Scientist: The target is subunit IIA of a PTS lactose/cellobiose transporter, from the Terrabacteria group. Its sequence is: MENKTDINVVAMEVILNAGNGRENIDQSLEEMALFHFDKAEELLKKAEDDIVKAHIAQTKVIQGQVSGEETEYSLLFIHAQDTIMTINTELRMAQKMMPVFKALYEMNK

The starting design is a 91-residue minibinder: GKRITFLTAAVDLEELQVFVEREKHDVDSKEEFLAIAEELFEELKEEAEKGWAGIFLNDGENGPAKTFTVNDATLEDLREFVEEFWEEINQ

The two are predicted to dock like this:
């Protein structure tokens, strides 16, 4: 049996990195709710980095890292791509919530 | 101890479903690491027959780790994988 890149193996890497991003987003929102804005900003930047790592892993499939083979469809890889997209949306929403929490902080001083 | 992320996935081609679970464990020894991994492997063996199952291990500091494919694997295959990973992260 030849060794080739298993699309499910790459999908796992994508999901891992996307999951790390989601954790950082979740923690950022928790810090925002406590008005810890510097920490929240730091966590959102880490989440951006995690999403980049997930995209790099995804590119391994797209750039044909399996030499000369056609790309197969995989339910797990489809799930991985959906995961990246939902987490991108979560990041954008968290970034938009920052000024809302800052306004709330100013009102409660 | 080492803080290890265990990402598991199962693909069910009969129901067209995907299951993913992510857990972090503080692992103090190779024996404890093997016990956790062997339990996950036993849980995933039947799921692998419905399509595909895998275990991904990551220690957080050394970047992406390797995925172990459960399909057609033996318990000894799993033990070799876990031992190689353990040696790698303790270098």
């Amino acid at each position: 049996m030849e060794n080739k890149t298993d699309i499910n193996v790459v999908a796992m890497e994508v999901i891992l990195n996307a999951g790390n991003g989601r954790e950082n987003i979740d923690q950022s929102l928790e810090e925002m709710a406590l008005f810890h804005f510097d920490k929240a900003e730091e966590l959102l930047k880490k989440a951006e980095d995690d999403i980049v790592k997930a995209h790099i892993a995804q590119t391994k499939v797209i750039q044909g890292q399996v030499s000369g083979e056609e790309t197969e469809y995989s339910l797990l890889f489809i799930h991985a791509q959906d995961t990246i997209m939902t987490i991108n949306t979560e990041l954008r929403m968290a970034q938009k919530m920052m000024p809302v929490f800052k306004a709330l902080y100013e009102m409660n001083k | 101890g080492k803080r290890i992320t265990f990402l598991t996935a199962a693909v069910d081609l009969e129901e067209l479903q995907v299951f993913v679970e992510r857990e972090k464990h503080d692992v103090d020894s190779k024996e404890e690491f093997l016990a956790i991994a062997e339990e996950l492997f036993e849980e995933l063996k039947e799921e692998a027959e419905k399509g595909w199952a895998g275990i991904f291990l990551n220690d957080g500091e050394n970047g992406p780790a390797k995925t172990f494919t459960v399909n057609d694997a033996t318990l000894e295959d799993l033990r070799e994988f876990v031992e190689e990973f353990w040696e790698e992260i303790n270098q």

Where does it sit on the target?

Colleague: It lays four strands across a helical surface that includes the target's Met12, Ile15, Leu16, Asn20, Glu23, Leu75 and Leu76. The structures and binding effects here are all predictions, so experiments might show something different.

Scientist: Is the binder's tryptophan 52 to asparagine mutant better, worse or the same as the starting design?

Colleague: Far worse, by prediction. Trp52, on strand 3, rests against the target's Asn8, Met12 and Leu76, and with asparagine the binder has no reliable placement. A small polar side chain probably cannot replace the broad ring over that largely greasy patch.

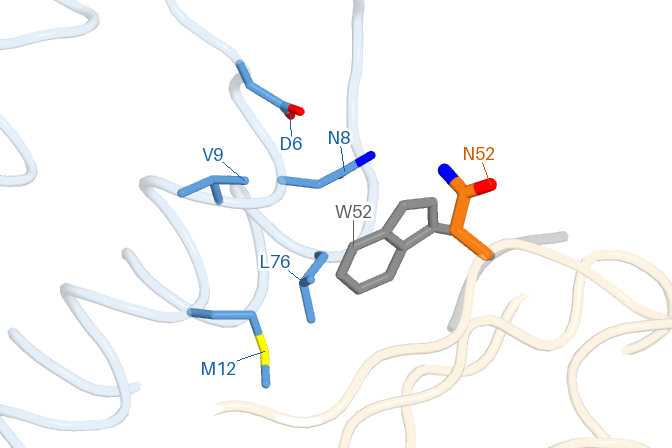
Tryptophan 52 to asparagine near target Asn8, Met12 and Leu76, with the old side chain gray, the new one orange and target residues blue. The close-ups each come from a single predicted structure, whose polar contacts are dashed; the text counts only contacts that most of the models share.

Scientist: Does alanine 65 to lysine reduce binding?

Colleague: No, predicted binding holds. Ala65, on strand 4, has no steady partner, while lysine reaches the target's Leu16. The extra contact brings no clear benefit, so the change is not kept.

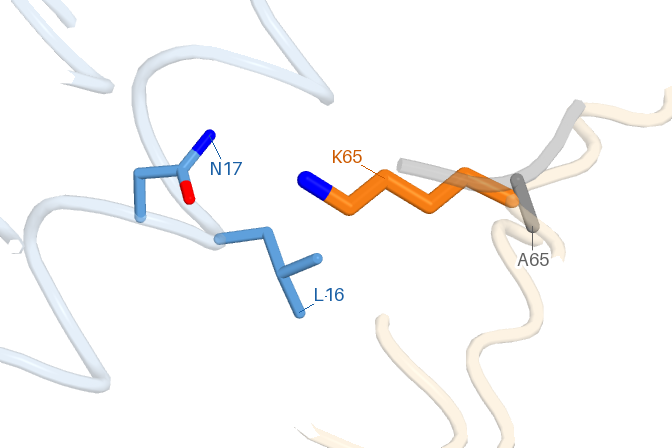
Alanine 65 to lysine, with target Leu16 and Asn17.

Scientist: Does arginine 22 to alanine leave binding intact?

Colleague: No, it is predicted to impair binding severely. From strand 2, Arg22 lies along the target's Gly19 and Asn20, hydrogen-bonds to Asn20 and the Leu16 backbone, and forms a salt bridge with Glu23. Alanine can make none of those bonds, which likely explains why the mutant finds no convincing fit.

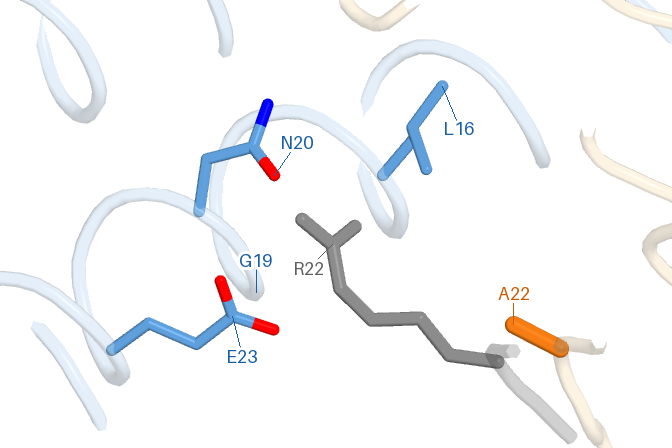
Arginine 22 to alanine, with target Leu16, Gly19, Asn20 and Glu23.

Scientist: Is threonine 5 to lysine bad news for binding?

Colleague: Yes, modelled binding suffers. Thr5, on strand 1, sits against the target's Leu16, and with lysine the binder's position becomes uncertain. A short side chain that favors strands may suit this spot better than a long, charged one.

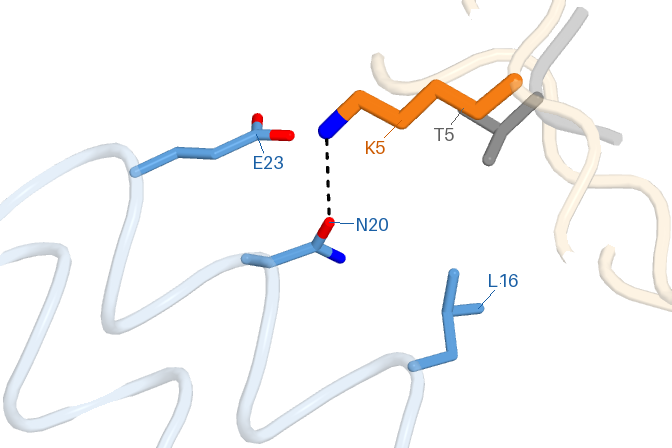
Threonine 5 to lysine, with target Leu16, Asn20 and Glu23.

Scientist: Tighter or looser binding after threonine 67 to alanine?

Colleague: Tighter, as computed, and this becomes the running best. Both side chains touch the target's Val9 from strand 4. Elsewhere, binder Asn58 gains a hydrogen bond to target Asn20, and binder Glu61 gains one to target Asn24, though it also nears the like-charged Asp50. The smaller residue may let the sheet settle more comfortably.

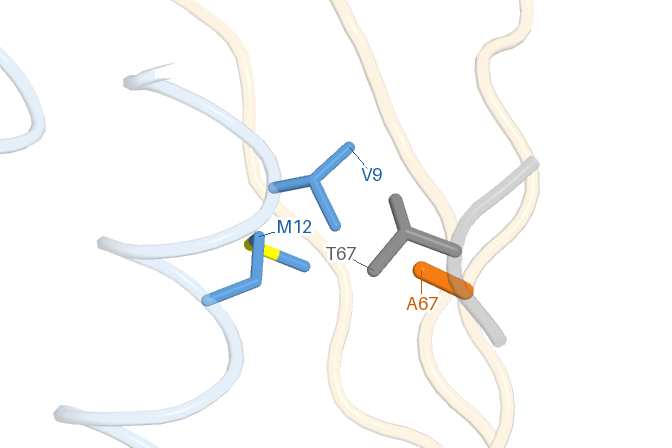
Threonine 67 to alanine, with target Val9 and Met12.

Scientist: Verdict on leucine 7 to glycine?

Colleague: Strongly detrimental in the prediction. Leu7, on strand 1, nestles among the target's Met12, Ile15 and Leu16, and without it no dependable complex emerges. Glycine presumably leaves a hole in that hydrophobic cluster and may loosen the strand too.

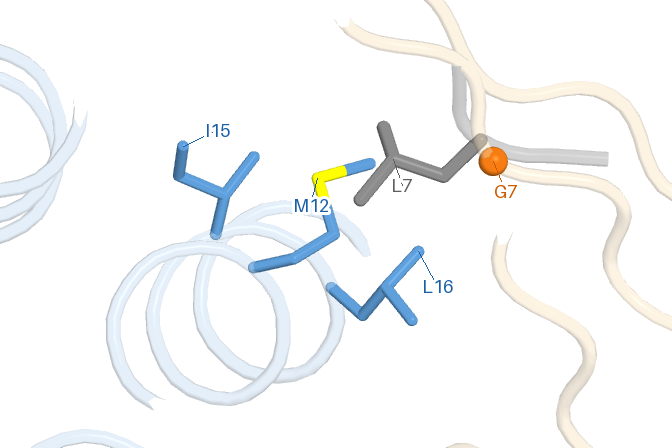
Leucine 7 to glycine, with target Met12, Ile15 and Leu16.

Scientist: Is phenylalanine 56 to methionine better, worse or the same as the running best?

Colleague: Predicted to be far worse. Phe56, on strand 3, covers the target's Met12, Glu13 and Leu16, whereas the mutant cannot be placed with confidence. Methionine is also hydrophobic, and the contacts don't explain so large a drop.

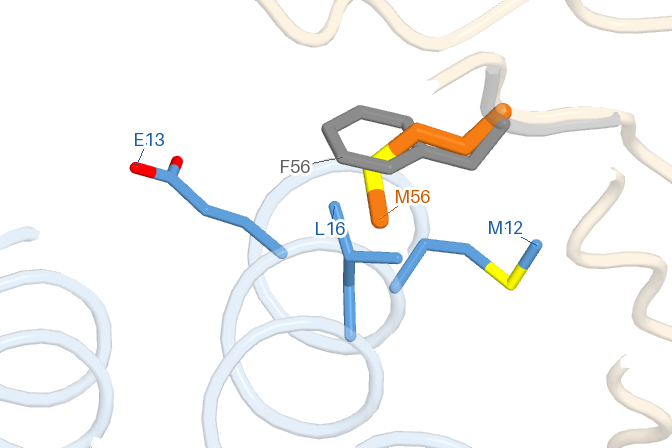
Phenylalanine 56 to methionine, laid onto the earlier design's pose, with target Met12, Glu13 and Leu16.

Scientist: Does asparagine 58 to leucine reduce binding?

Colleague: Yes, it is expected to. Leucine keeps this strand 3 position against the target's Leu16 but cannot hydrogen-bond to Asn20. Binder Glu61 also loses its bond to target Asn24 and its contact with Asp50. An amide seems better suited to this border between greasy and polar surface.

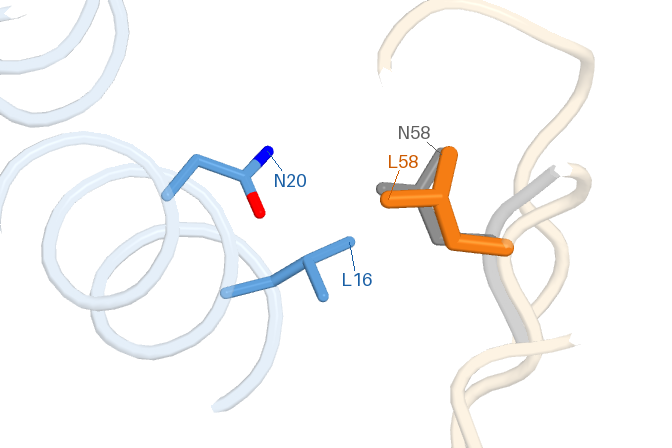
Asparagine 58 to leucine, with target Leu16 and Asn20.

Scientist: Does glycine 54 to serine leave binding intact?

Colleague: No, computed binding falls sharply. Either residue only grazes the target's Met12 from strand 3, but with serine, binder Ala67 loses target Val9, and binder Glu61 loses its bond to Asn24 and its packing against Asp50. Even a small side chain here may alter how the sheet sits.

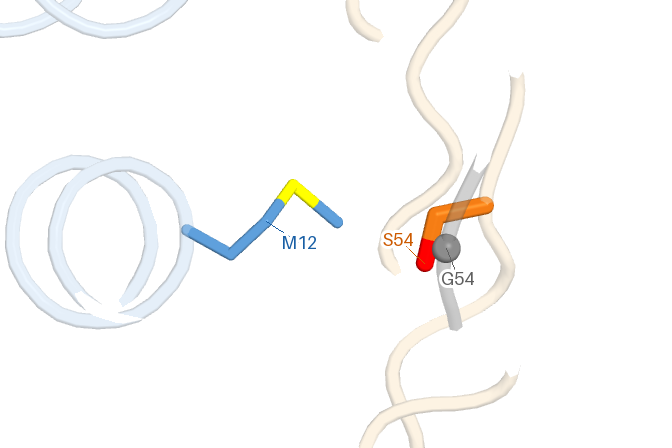
Glycine 54 to serine, with target Met12.

Scientist: Is glycine 54 to tyrosine bad news?

Colleague: Yes, predicted binding suffers badly. Tyrosine hydrogen-bonds to the target's Asn8 and presses against Asn8, Met12 and Leu76, while binder Val11 gains contact with Leu76. But binder Trp52 loses those very partners, so the new ring appears to displace a more useful one.

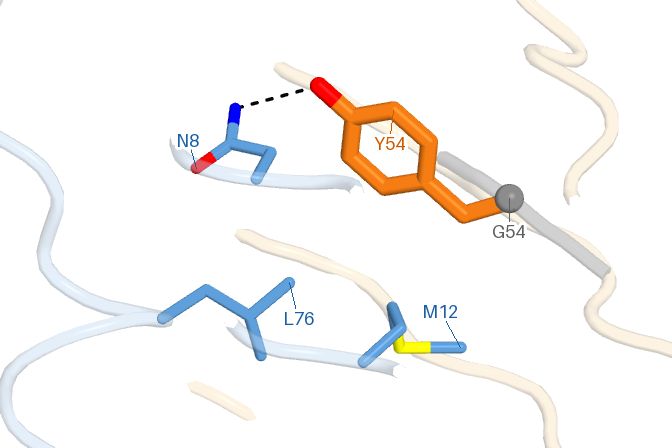
Glycine 54 to tyrosine, with target Asn8, Met12 and Leu76.

Scientist: Tighter or looser after leucine 7 to isoleucine?

Colleague: Looser, as modelled. Isoleucine still meets the target's Met12, Ile15 and Leu16, but binder Asn58 loses its hydrogen bond to target Asn20, and binder Glu61 loses a backbone hydrogen bond with target Lys53. Branching closer to the backbone may nudge the binder enough to disturb these polar contacts.

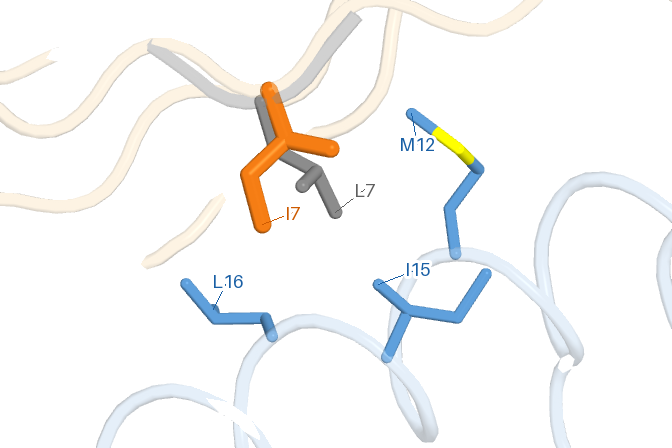
Leucine 7 to isoleucine, with target Met12, Ile15 and Leu16.

Scientist: Verdict on leucine 13 to aspartate?

Colleague: Beneficial by prediction, so it joins Ala67 in the running best. Leu13, in a loop, only brushes the target's Leu75, whereas aspartate forms a salt bridge with the target's Lys4. Binder Thr69 also comes to rest on target Thr5. The gain plausibly comes from trading an underused greasy side chain for a complementary charge.

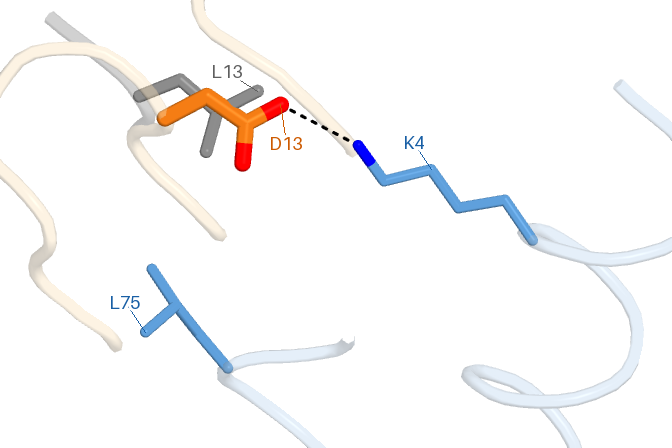
Leucine 13 to aspartate, with target Lys4 and Leu75.

Scientist: With Asp13 in the binder, is glycine 54 to serine better, worse or the same?

Colleague: Worse in predicted binding, though less drastically than before. Serine, like glycine, hardly reaches the target's Met12, and this time the contacts offer no explanation. Glycine stays.

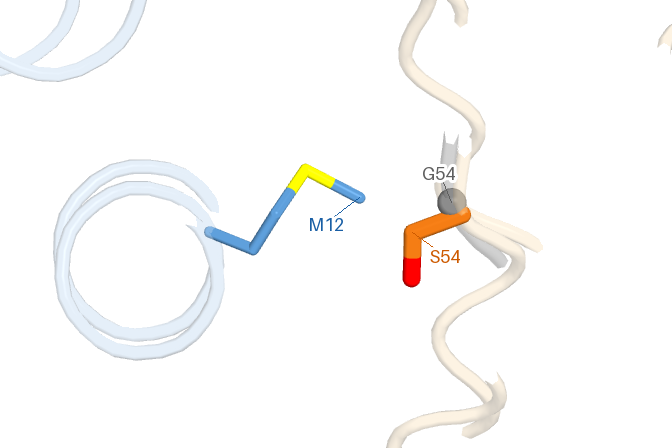
Glycine 54 to serine, beside target Met12.

Scientist: Does valine 20 to serine reduce binding?

Colleague: Yes, computed binding drops. Val20, on strand 2, leans on the target's Ile15, and serine exchanges that for a hydrogen bond to the target's His79. The new bond probably fails to repay the lost hydrophobic contact and the cost of taking a hydroxyl out of water.

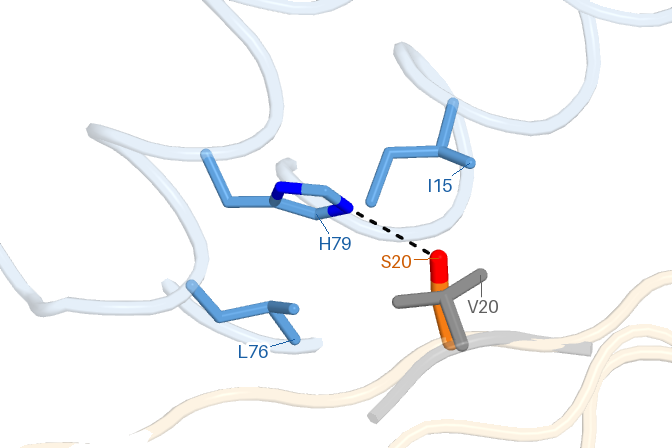
Valine 20 to serine, with target Ile15, Leu76 and His79.

Scientist: On the current running best, does phenylalanine 56 to methionine leave binding intact?

Colleague: Yes, and it improves predicted binding, so it is kept. Methionine covers the target's Met12, Glu13 and Leu16, just as the ring does. The mutant that fares so poorly with this change differs only in having leucine at binder position 13. Perhaps Asp13 steadies the complex enough for a flexible side chain to pay off, but the contacts at 56 don't explain the reversal.

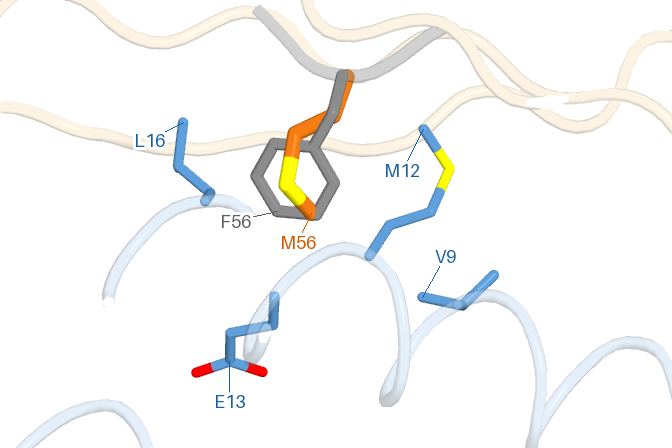
Phenylalanine 56 to methionine, with target Val9, Met12, Glu13 and Leu16.

Scientist: Is glutamate 61 to histidine bad news for binding?

Colleague: No, the prediction is neutral. Glu61, in a loop, hydrogen-bonds to the target's Asn24 and has a backbone hydrogen bond with Lys53, but lies against the negative Asp50. Histidine instead touches the target's Asn20 and Glu23, hydrogen-bonding to the latter. Lost bonds may roughly cancel the new contacts and relieved repulsion, and glutamate stays.

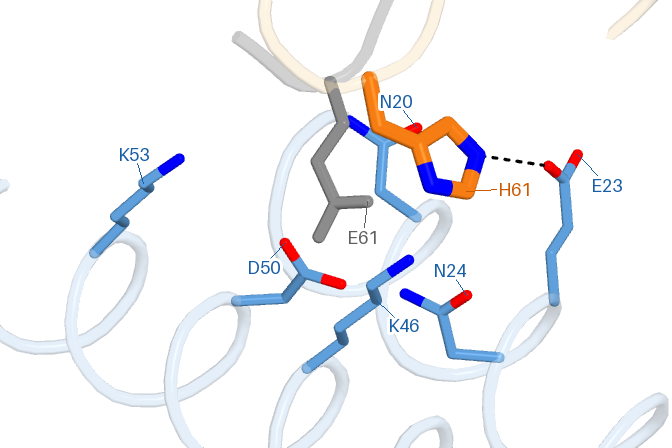
Glutamate 61 to histidine, with target Asn20, Glu23, Asn24, Asp50 and Lys53.

Scientist: Which design is best overall?

Colleague: The one combining threonine 67 to alanine, leucine 13 to aspartate and phenylalanine 56 to methionine. It is predicted to bind far better than the start, with a confidently modelled interface. Its sequence is: GKRITFLTAAVDDEELQVFVEREKHDVDSKEEFLAIAEELFEELKEEAEKGWAGIMLNDGENGPAKAFTVNDATLEDLREFVEEFWEEINQ

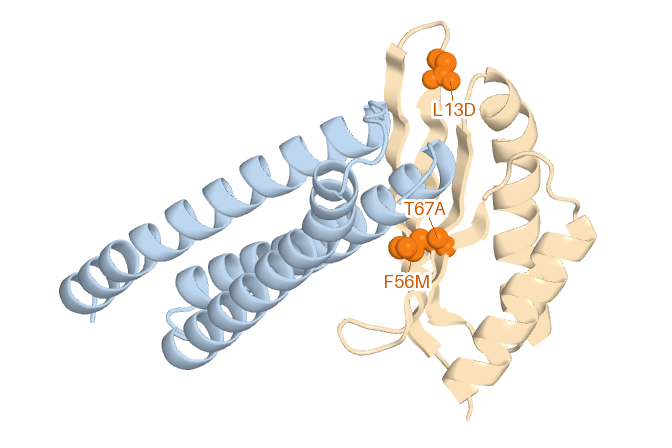
The whole final complex, with the target pale blue, the binder pale orange and the side chains that differ from the start as orange spheres.

Scientist: So what does this target want from a binder?

Colleague: The predictions favor a hydrophobic sheet face over the target's Met12, Ile15, Leu16, Leu75 and Leu76. On the binder, that means leucine at 7, valine at 20 and the large ring of tryptophan at 52, with glycine at 54 apparently leaving room. Binder Ala9, Val11, Leu16 and Val18 complete that face, though no mutant tests them. Alanine is preferred to threonine at 67, and methionine beats phenylalanine at 56 only with Asp13 present.

Around the edge, they favor matched polar partners: binder Arg22 for target Asn20 and Glu23, binder Asp13 for target Lys4, and asparagine over leucine at 58, although its hydrogen bond is absent from the final design. Binder positions 61 and 65 each tolerate the one alternative tried.

They disfavor shrinking binder Leu7, Arg22 or Trp52, moving the branch at 7, putting lysine at 5 or adding a side chain at 54. They also disfavor gaining a hydrogen bond at the expense of existing hydrophobic packing, as with serine at 20 or tyrosine at 54.